Researcher: What are we starting from?

Modeller: The target is NatE, an N-terminal methionine N(alpha)-acetyltransferase from Mucoromycota, and the binder is a 63-residue minibinder. All structures and binding outcomes here are computed, with no affinity measurements behind them.

Researcher: The target's sequence is MSPTKVASQRVALGDITPNNIGQLRKLHNVLFPVKYDDKCYNNILEAGELAKLVYYNDVCVGAVCSQKNGEKIEVLTLGVLKPYRGLGLGQTLLNHILDQAKERGSTSIDAYVQTSDDSAVAFYKHHGFELISTEKDYFKQLDQKDAYVFSKSTASSQ

The starting binder is DEEEELDALFVEFIDLAEEFKDDPDDDIRAMIRRLLRLFLYGDDIEIIRAAIAILRRRIERRR

The predicted pose of the binder on its target:
């Protein structure tokens, strides 16, 4: 019996640190039309488990950045490089935030989605999020400034 | 502006990777993975340009 190298296809989450924040900046530049400023990245460095990178075979291919706001967790960015979509990596990132919501006792996860981003809309609907509102002028840098707010309750029935 | 050119090269690379990351040619797959590392670790733009050109020529010769 020869062990195959099938397990060499590895998915792992990683911490965002001052040493690797440049990878996140690069991902944001190519995934989203919004430009995030240094204050945003300083907040991400303080987010702990609410912001993570995802690696596929040891190469960083995606990230989630979220923050706590009262009883809610807000997903500010979640994305995977286009060639690496459809491999469950977005779900891996989202499941991590769901676990964090449960550990922290948060009542919901809310995601802010560009109204033109059909792929993100489909992703959140598939994962049981509901469109609860449209936030006017959320993305101030864009021509289409409004954001869909998708929400999933994390208030356990128990 | 070098940052703007790097971003444009990355978009170009993403299009190539979407089509070829699962290509049956082991060399093309390896080239895709190497390019991704070059972009994300902030390597020399001259090296990135050359690597994309080599990948494109390999793909074109096959067609």
């Amino acid at each position: 019996m020869s062990p195959t190298k099938v397990a060499s296809q590895r998915v792992a989450l990683g911490d965002i640190t001052p040493n690797n924040i440049g990878q996140l900046r690069k991902l944001h530049n190519v995934l989203f039309p919004v430009k995030y400023d240094d204050k945003c990245y300083n907040n991400i460095l303080e987010a702990g488990e609410l912001a993570k990178l995802v690696y596929y075979n040891d190469v960083c291919v995606g990230a989630v950045c979220s923050q706590k706001n009262g009883e809610k967790i807000e997903v500010l960015t979640l994305g995977v490089l286009k060639p690496y979509r459809g491999l469950g990596l977005g779900q891996t990132l989202l499941n991590h935030i769901l676990d964090q919501a449960k550990e922290r006792g948060s009542t919901s996860i809310d995601a802010y989605v560009q109204t033109s981003d059909d792929s993100a809309v489909a992703f959140y609907k598939h994962h049981g999020f509901e469109l609860i509102s449209t936030e006017k002028d959320y993305f101030k840098q864009l021509d289409q400034k409004d954001a869909y707010v998708f929400s999933k309750s994390t208030a356990s029935s128990q | 502006d070098e940052e703007e050119e790097l971003d444009a090269l990355f978009v170009e690379f993403i299009d190539l990777a979407e089509e070829f990351k699962d290509d049956p040619d082991d060399d093309i797959r390896a080239m895709i993975r190497r390019l991704l590392r070059l972009f994300l670790y902030g390597d020399d733009i001259e090296i990135i340009r050359a690597a994309i050109a080599i990948l494109r020529r390999r793909i074109e010769r096959r067609r």

How does it sit?

Modeller: On the binder's first helix, Phe10, Ile14, Ala17 and Glu18 cover the target's Val30 and its Leu81 to Pro83 loop. The binder's Lys21 follows, reaching the target's Pro83 and Tyr84. On the second helix, Leu36, Arg37, Leu40 and Tyr41 lie across a target surface that includes Gln23, Lys26, Val59 and Cys60. This design is the baseline.

Researcher: What does K21R do, in the loop after the first helix?

Modeller: Predicted affinity decreases. Lys21 rests against the target's Pro83 and Tyr84 and hydrogen-bonds to the Pro83 backbone, whereas the arginine variant has no reliable placement. The charge is conserved, so the bulkier tip may be awkward in this setting.

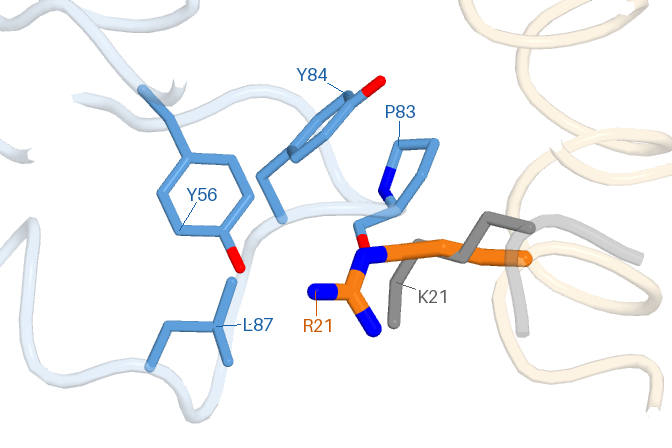
K21R near the target's Pro83 and Tyr84, with the old side chain gray, the new one orange and target residues blue. Throughout, dashed lines are the polar contacts of just the one model drawn; the text follows the consensus of the predictions, so the two can differ.

Researcher: And F39A, on the second helix?

Modeller: Predicted affinity is essentially unchanged. Phe39 only grazes the target's Lys26, and Ala39 hydrogen-bonds to it through the backbone. The first helix gains contacts with the target's Lys26, Asn29 and Val30, while the binder's Glu18 and Lys21 lose their polar links. The ring seems dispensable, but the baseline stays.

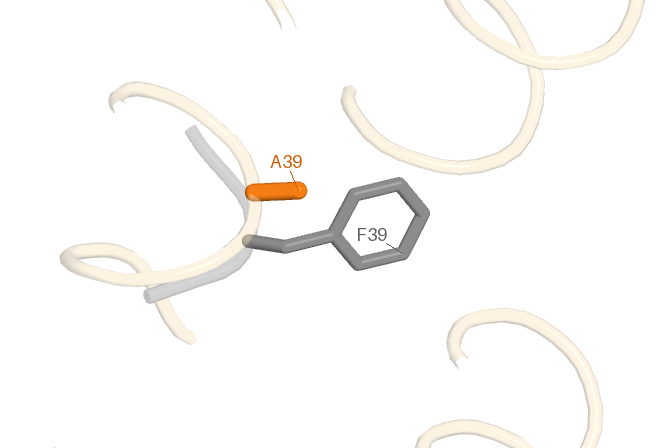
F39A, with no target residue near enough to be drawn.

Researcher: What about A17Y, on the first helix?

Modeller: It is predicted to diminish binding sharply. Ala17 sits against the target's Pro83, and with tyrosine the complex cannot be placed with confidence. A large, rigid ring probably lacks room there.

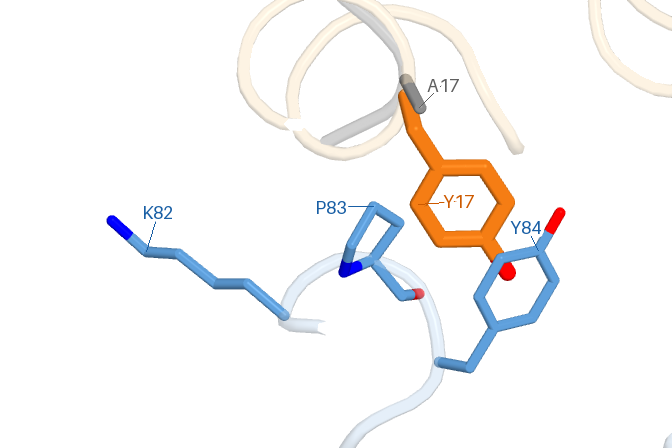
A17Y, laid onto the earlier design's pose, beside the target's Lys82, Pro83 and Tyr84.

Researcher: How does L40Q fare, on the second helix?

Modeller: The variant is expected to be a much weaker binder. Leu40 nestles against the target's Lys26 and Cys60, while glutamine leaves the pose uncertain. A polar amide is probably a poor substitute for leucine's hydrophobic packing.

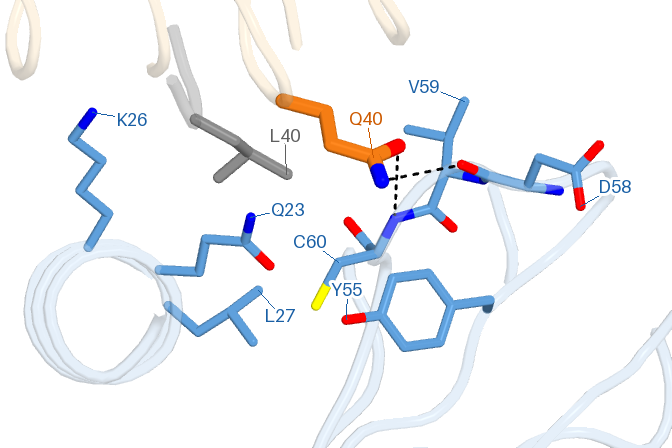
L40Q among target residues including Lys26, Leu27 and Cys60.

Researcher: What happens with A17M?

Modeller: Predicted affinity holds about level. Methionine keeps alanine's contact with the target's Pro83, and the binder's Ile14 picks up the target's Val30. A flexible chain can apparently be accommodated in this design, without benefit, so alanine stays.

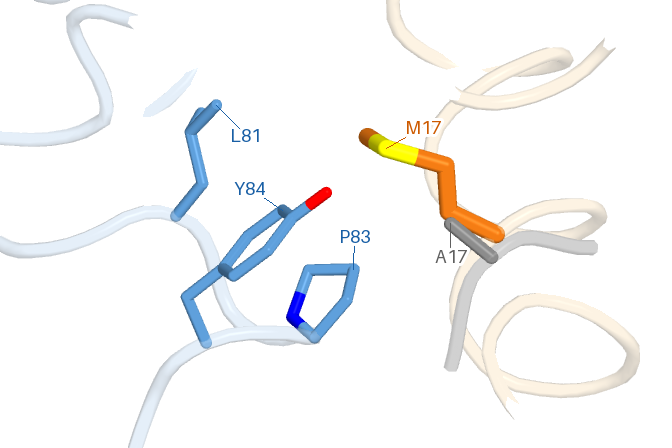
A17M beside the target's Leu81, Pro83 and Tyr84.

Researcher: And D7E, early in the first helix?

Modeller: There is little change in predicted affinity. Asp7 just brushes the target's Asn29, whereas the longer glutamate forms a salt bridge with the target's Lys35. The binder's Leu40 gains a backbone hydrogen bond to the target's Lys26, but its Leu36 loses the target's Leu81. These changes may cancel, and the mutation is not kept.

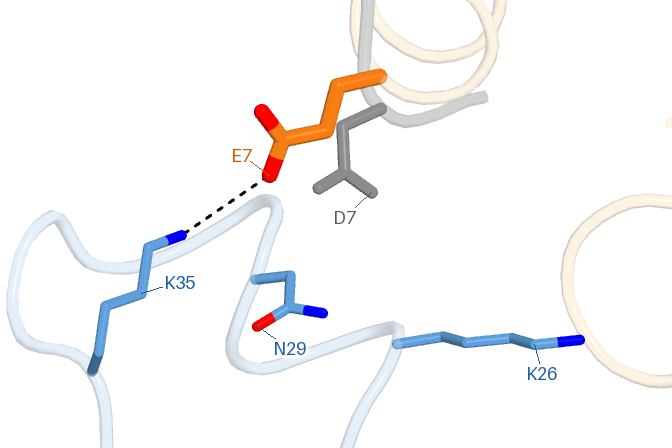
D7E with the target's Lys26, Asn29 and Lys35.

Researcher: What does I48H do, on the third helix?

Modeller: It is predicted to boost binding, and becomes the baseline. Neither isoleucine nor histidine has lasting contact with the target. Elsewhere, the binder's Asp7 meets the target's Asn29, and its Phe10 and Leu40 backbone engage the target's Lys26. The binder's Glu18 loses its salt bridge to the target's Lys82, and its Lys21 loses both the hydrogen bond and the target's Tyr84. The binder may settle differently, but the contacts don't explain the gain.

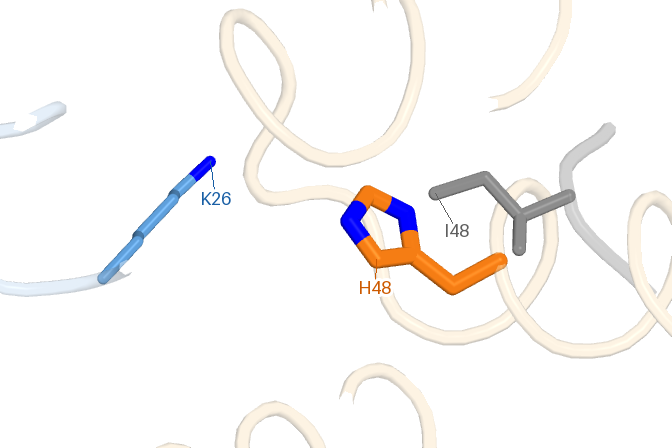
I48H with the target's Lys26.

Researcher: On that baseline, what about E18K in the first helix?

Modeller: Predicted affinity decreases. Glu18 lies against the target's Lys82 and Pro83, and the lysine variant has no dependable pose. Putting a positive charge beside Lys82 plausibly causes repulsion.

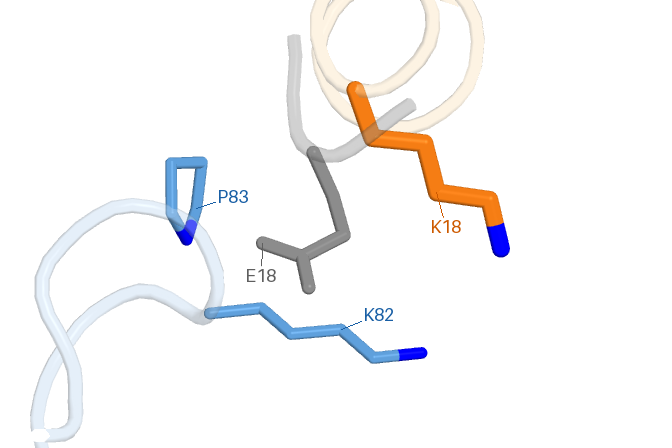
E18K, laid onto the earlier design's pose, beside the target's Lys82 and Pro83.

Researcher: And A17E?

Modeller: A weaker binder is expected. Glutamate retains the contact with the target's Pro83 and adds packing and a hydrogen bond with Tyr84, but the binder's Leu36 loses the target's Leu81. The new bond may not repay the cost of crowding a charged group into this spot.

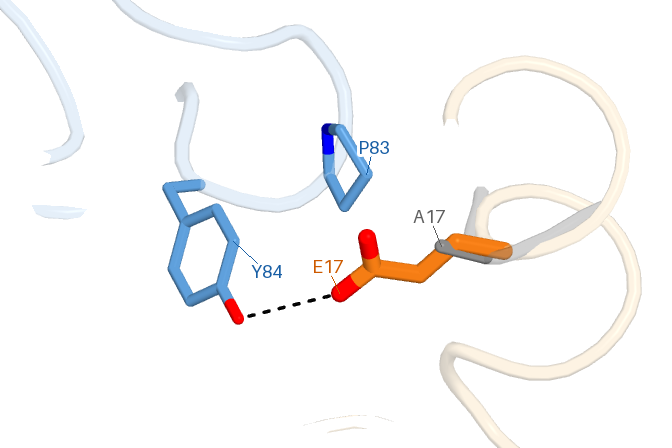
A17E beside the target's Pro83 and Tyr84.

Researcher: What comes of I14E, in the middle of the first helix?

Modeller: This mutation is predicted to diminish binding. Ile14 fits against the target's Val30, Leu81 and Pro83, and with glutamate no convincing pose emerges. That nonpolar patch probably offers a carboxylate nothing in exchange for the water it must shed.

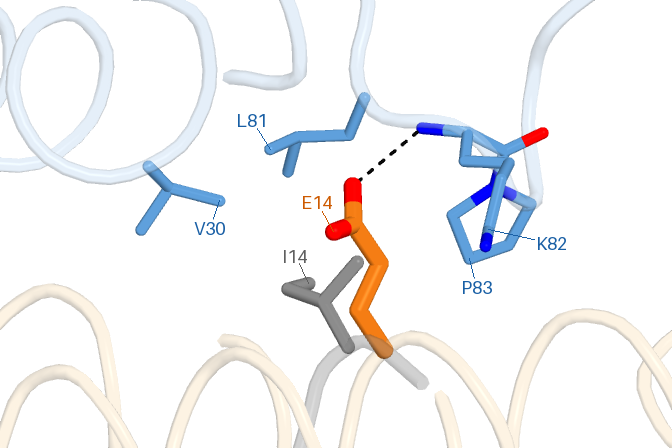
I14E facing the target's Val30, Leu81, Lys82 and Pro83.

Researcher: What about L40P?

Modeller: Predicted affinity decreases steeply. Leu40 now touches the target's Cys60 and makes a backbone hydrogen bond with its Lys26, while the proline variant's placement is uncertain. Proline shortens the side chain and can distort a helix. Together with glutamine, this suggests the site needs both hydrophobic reach and a regular backbone.

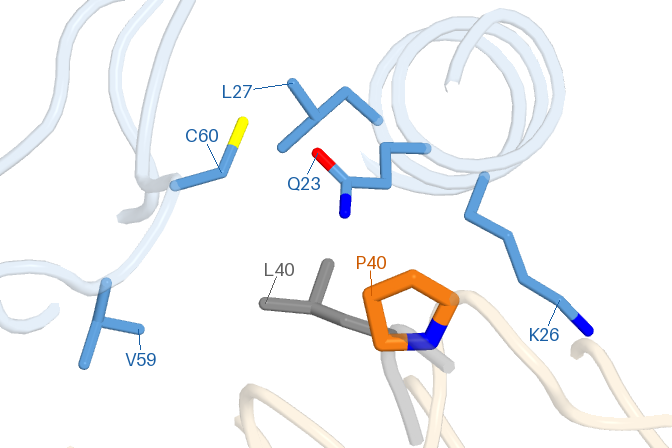
L40P among target residues including Lys26, Val59 and Cys60.

Researcher: How does F10I fare, on the first helix?

Modeller: It is expected to be a weaker binder. Phe10 spans the target's Lys26 and Val30, and isoleucine yields no trustworthy pose. Although hydrophobic, it is shorter and branches near the backbone, so it may not cover the same surface.

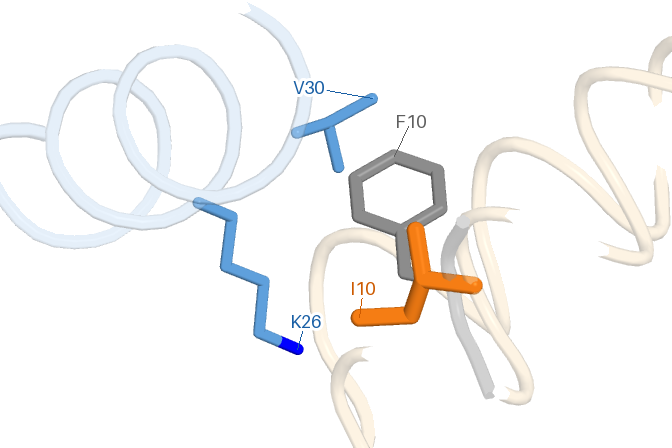
F10I beside the target's Lys26 and Val30.

Researcher: And I14W?

Modeller: Predicted affinity decreases greatly. Isoleucine's fit against the target's Val30, Leu81 and Pro83 gives way to an unresolved placement. Tryptophan is probably too big, so this patch seems to select for size as well as nonpolar character.

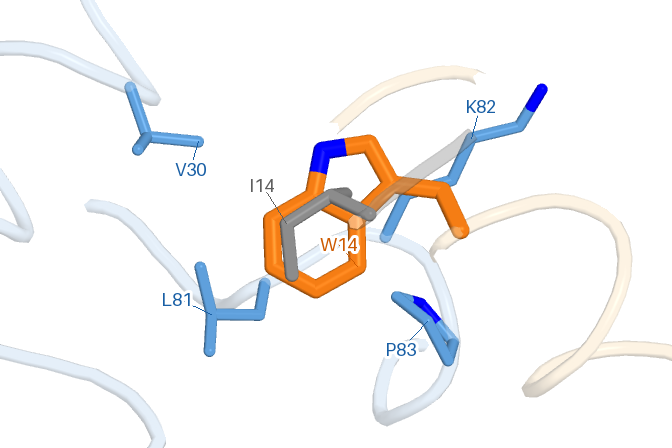
I14W facing the target's Val30, Leu81, Lys82 and Pro83.

Researcher: What does E18D do?

Modeller: Predicted affinity increases, and the baseline now carries I48H and E18D. Aspartate keeps glutamate's contacts with the target's Lys82 and Pro83 and restores a salt bridge to Lys82. The shorter chain may position the negative charge better, which fits the predicted loss with lysine here.

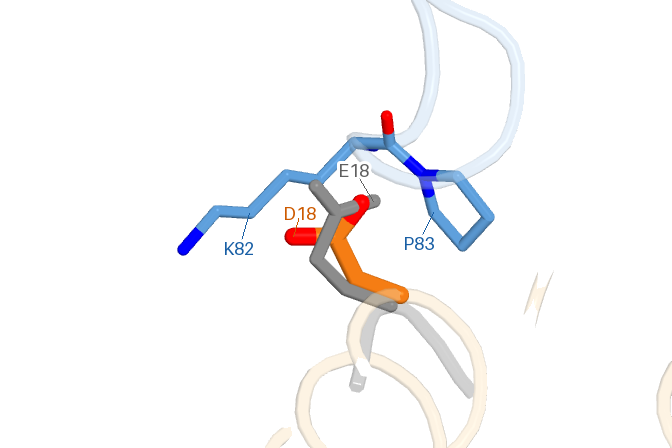
E18D beside the target's Lys82 and Pro83.

Researcher: What does A17M do on this baseline?

Modeller: Here it is predicted to diminish binding severely. Methionine touches the target's Tyr84 as well as Pro83, but the binder's Asp18 loses the target's Lys82, salt bridge included, and its Leu36 loses the target's Leu81. The same mutation is neutral in the starting design, so the current arrangement may leave less room for bulk.

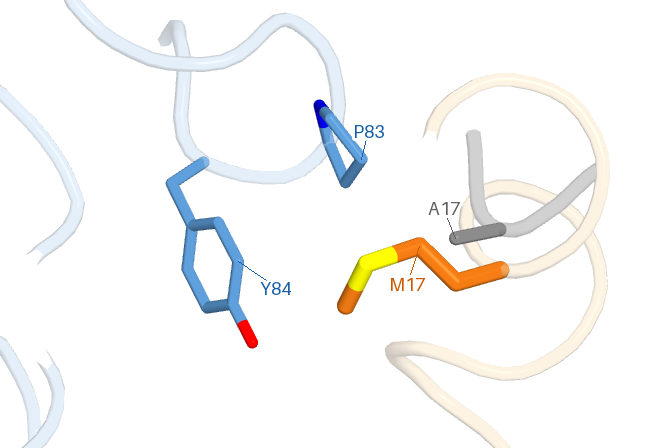
A17M beside the target's Pro83 and Tyr84.

Researcher: And L36H, on the second helix?

Modeller: A far weaker binder is expected. Leu36 contacts the target's Val59, Leu81 and Tyr84. Histidine loses Leu81 while hydrogen-bonding to Tyr84 and the Cys60 backbone. The binder's Asp15 gains a salt bridge to the target's Lys82 and its Leu40 reaches the target's Gln23, but its Asp18 and Asp43 lose their salt bridges. The new polar bonds apparently cannot replace leucine's hydrophobic fit.

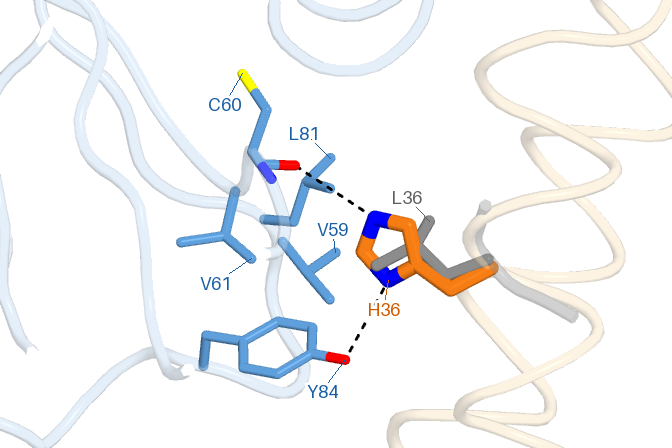
L36H among the target's Val59, Cys60, Val61, Leu81 and Tyr84.

Researcher: How does K21R fare with I48H and E18D in place?

Modeller: This step is predicted to boost binding, and joins the baseline. Lys21 now only leans on the target's Pro83. Arginine keeps that contact and hydrogen-bonds to the backbone of the target's Lys82 and Arg85. The binder's Arg33 also meets the target's Asn57, while its Asp7 loses a hydrogen bond to the target's Asn29. Unlike in the starting design, lysine has no hydrogen bond to give up, which may explain the reversal.

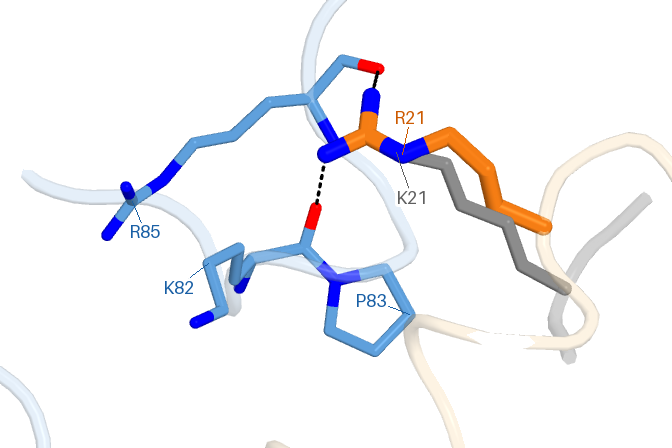
K21R beside the target's Lys82, Pro83 and Arg85.

Researcher: And L36H alongside Arg21?

Modeller: Predicted affinity again decreases heavily. Histidine makes the same hydrogen bonds to the target's Cys60 and Tyr84, and again misses Leu81. The binder's Arg21 gains a bond to the target's Pro83 backbone, but its Arg33 loses the target's Asn57 and its Asp43 loses the salt bridge to the target's Lys26. The repeat supports a preference for leucine.

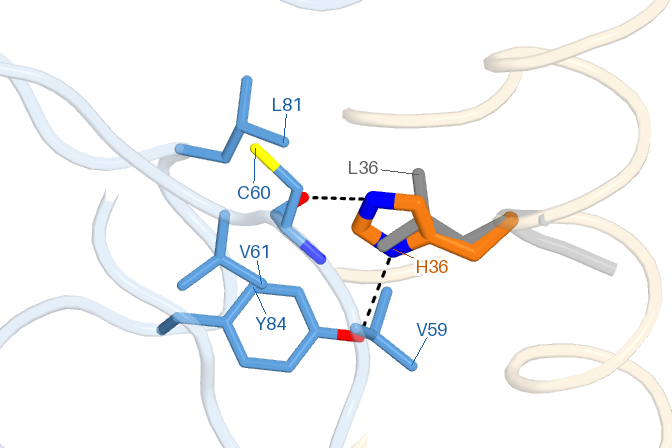
L36H with the target's Val59, Cys60, Val61, Leu81 and Tyr84.

Researcher: What about F10M?

Modeller: Predicted affinity stays about the same. Methionine touches the target's Lys26 and Val30, as phenylalanine does, and the binder's Asp7 regains its hydrogen bond to the target's Asn29. Given the isoleucine result, reach seems to matter more than aromaticity. The baseline keeps Phe10.

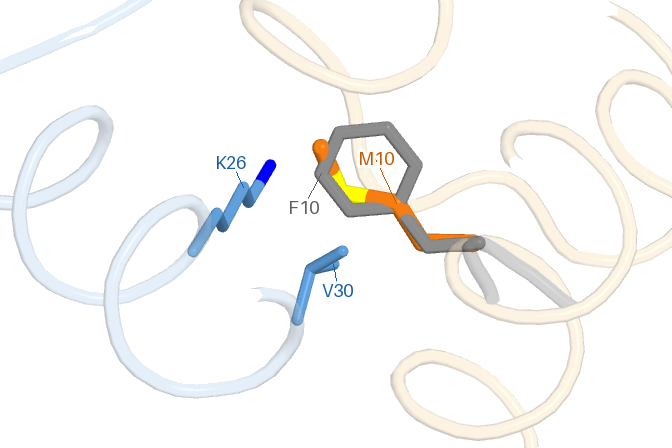
F10M beside the target's Lys26 and Val30.

Researcher: Which design comes out best overall?

Modeller: The one carrying E18D, K21R and I48H, which has a confidently modelled interface and is expected to be a much stronger binder than the start. In this model the binder's Asp18 still touches the target's Lys82, but its Asp15 supplies the salt bridge.

Its sequence is DEEEELDALFVEFIDLADEFRDDPDDDIRAMIRRLLRLFLYGDDIEIHRAAIAILRRRIERRR

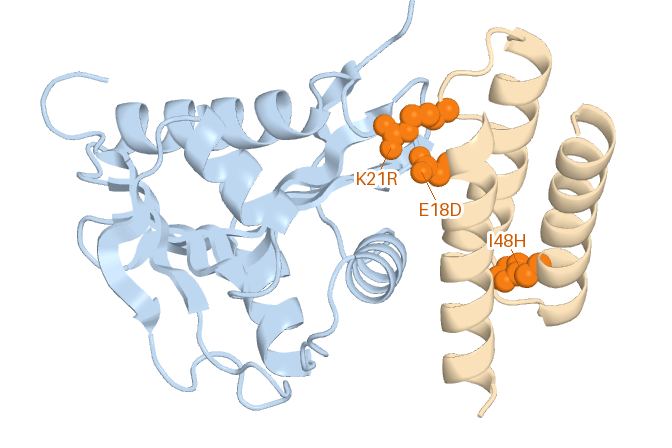
The final complex, with the target pale blue, the binder pale orange and side chains that differ from the start as orange spheres.

Researcher: So what does this target want from a binder?

Modeller: The predictions favor a closely fitted hydrophobic center. On the binder, that means phenylalanine or methionine at 10 against the target's Lys26 and Val30, isoleucine at 14 against its Leu81 and Pro83, and a small alanine at 17 against Pro83. Leucines at binder positions 36 and 40 cover the target's Val59, Cys60, Leu81 and Tyr84.

Around that center, they favor acidic binder residues near the target's lysines: Asp15 and Asp18 by Lys82, and Asp43 by Lys26. Histidine at binder position 48 seems to help indirectly, and arginine at 21 is favored in the design that already has His48 and Asp18.

They disfavor, on the binder, bulky rings at 14 or 17, isoleucine at 10, a positive charge at 18, proline at 40, and polar replacements at 14, 17, 36 or 40, even where these add hydrogen bonds.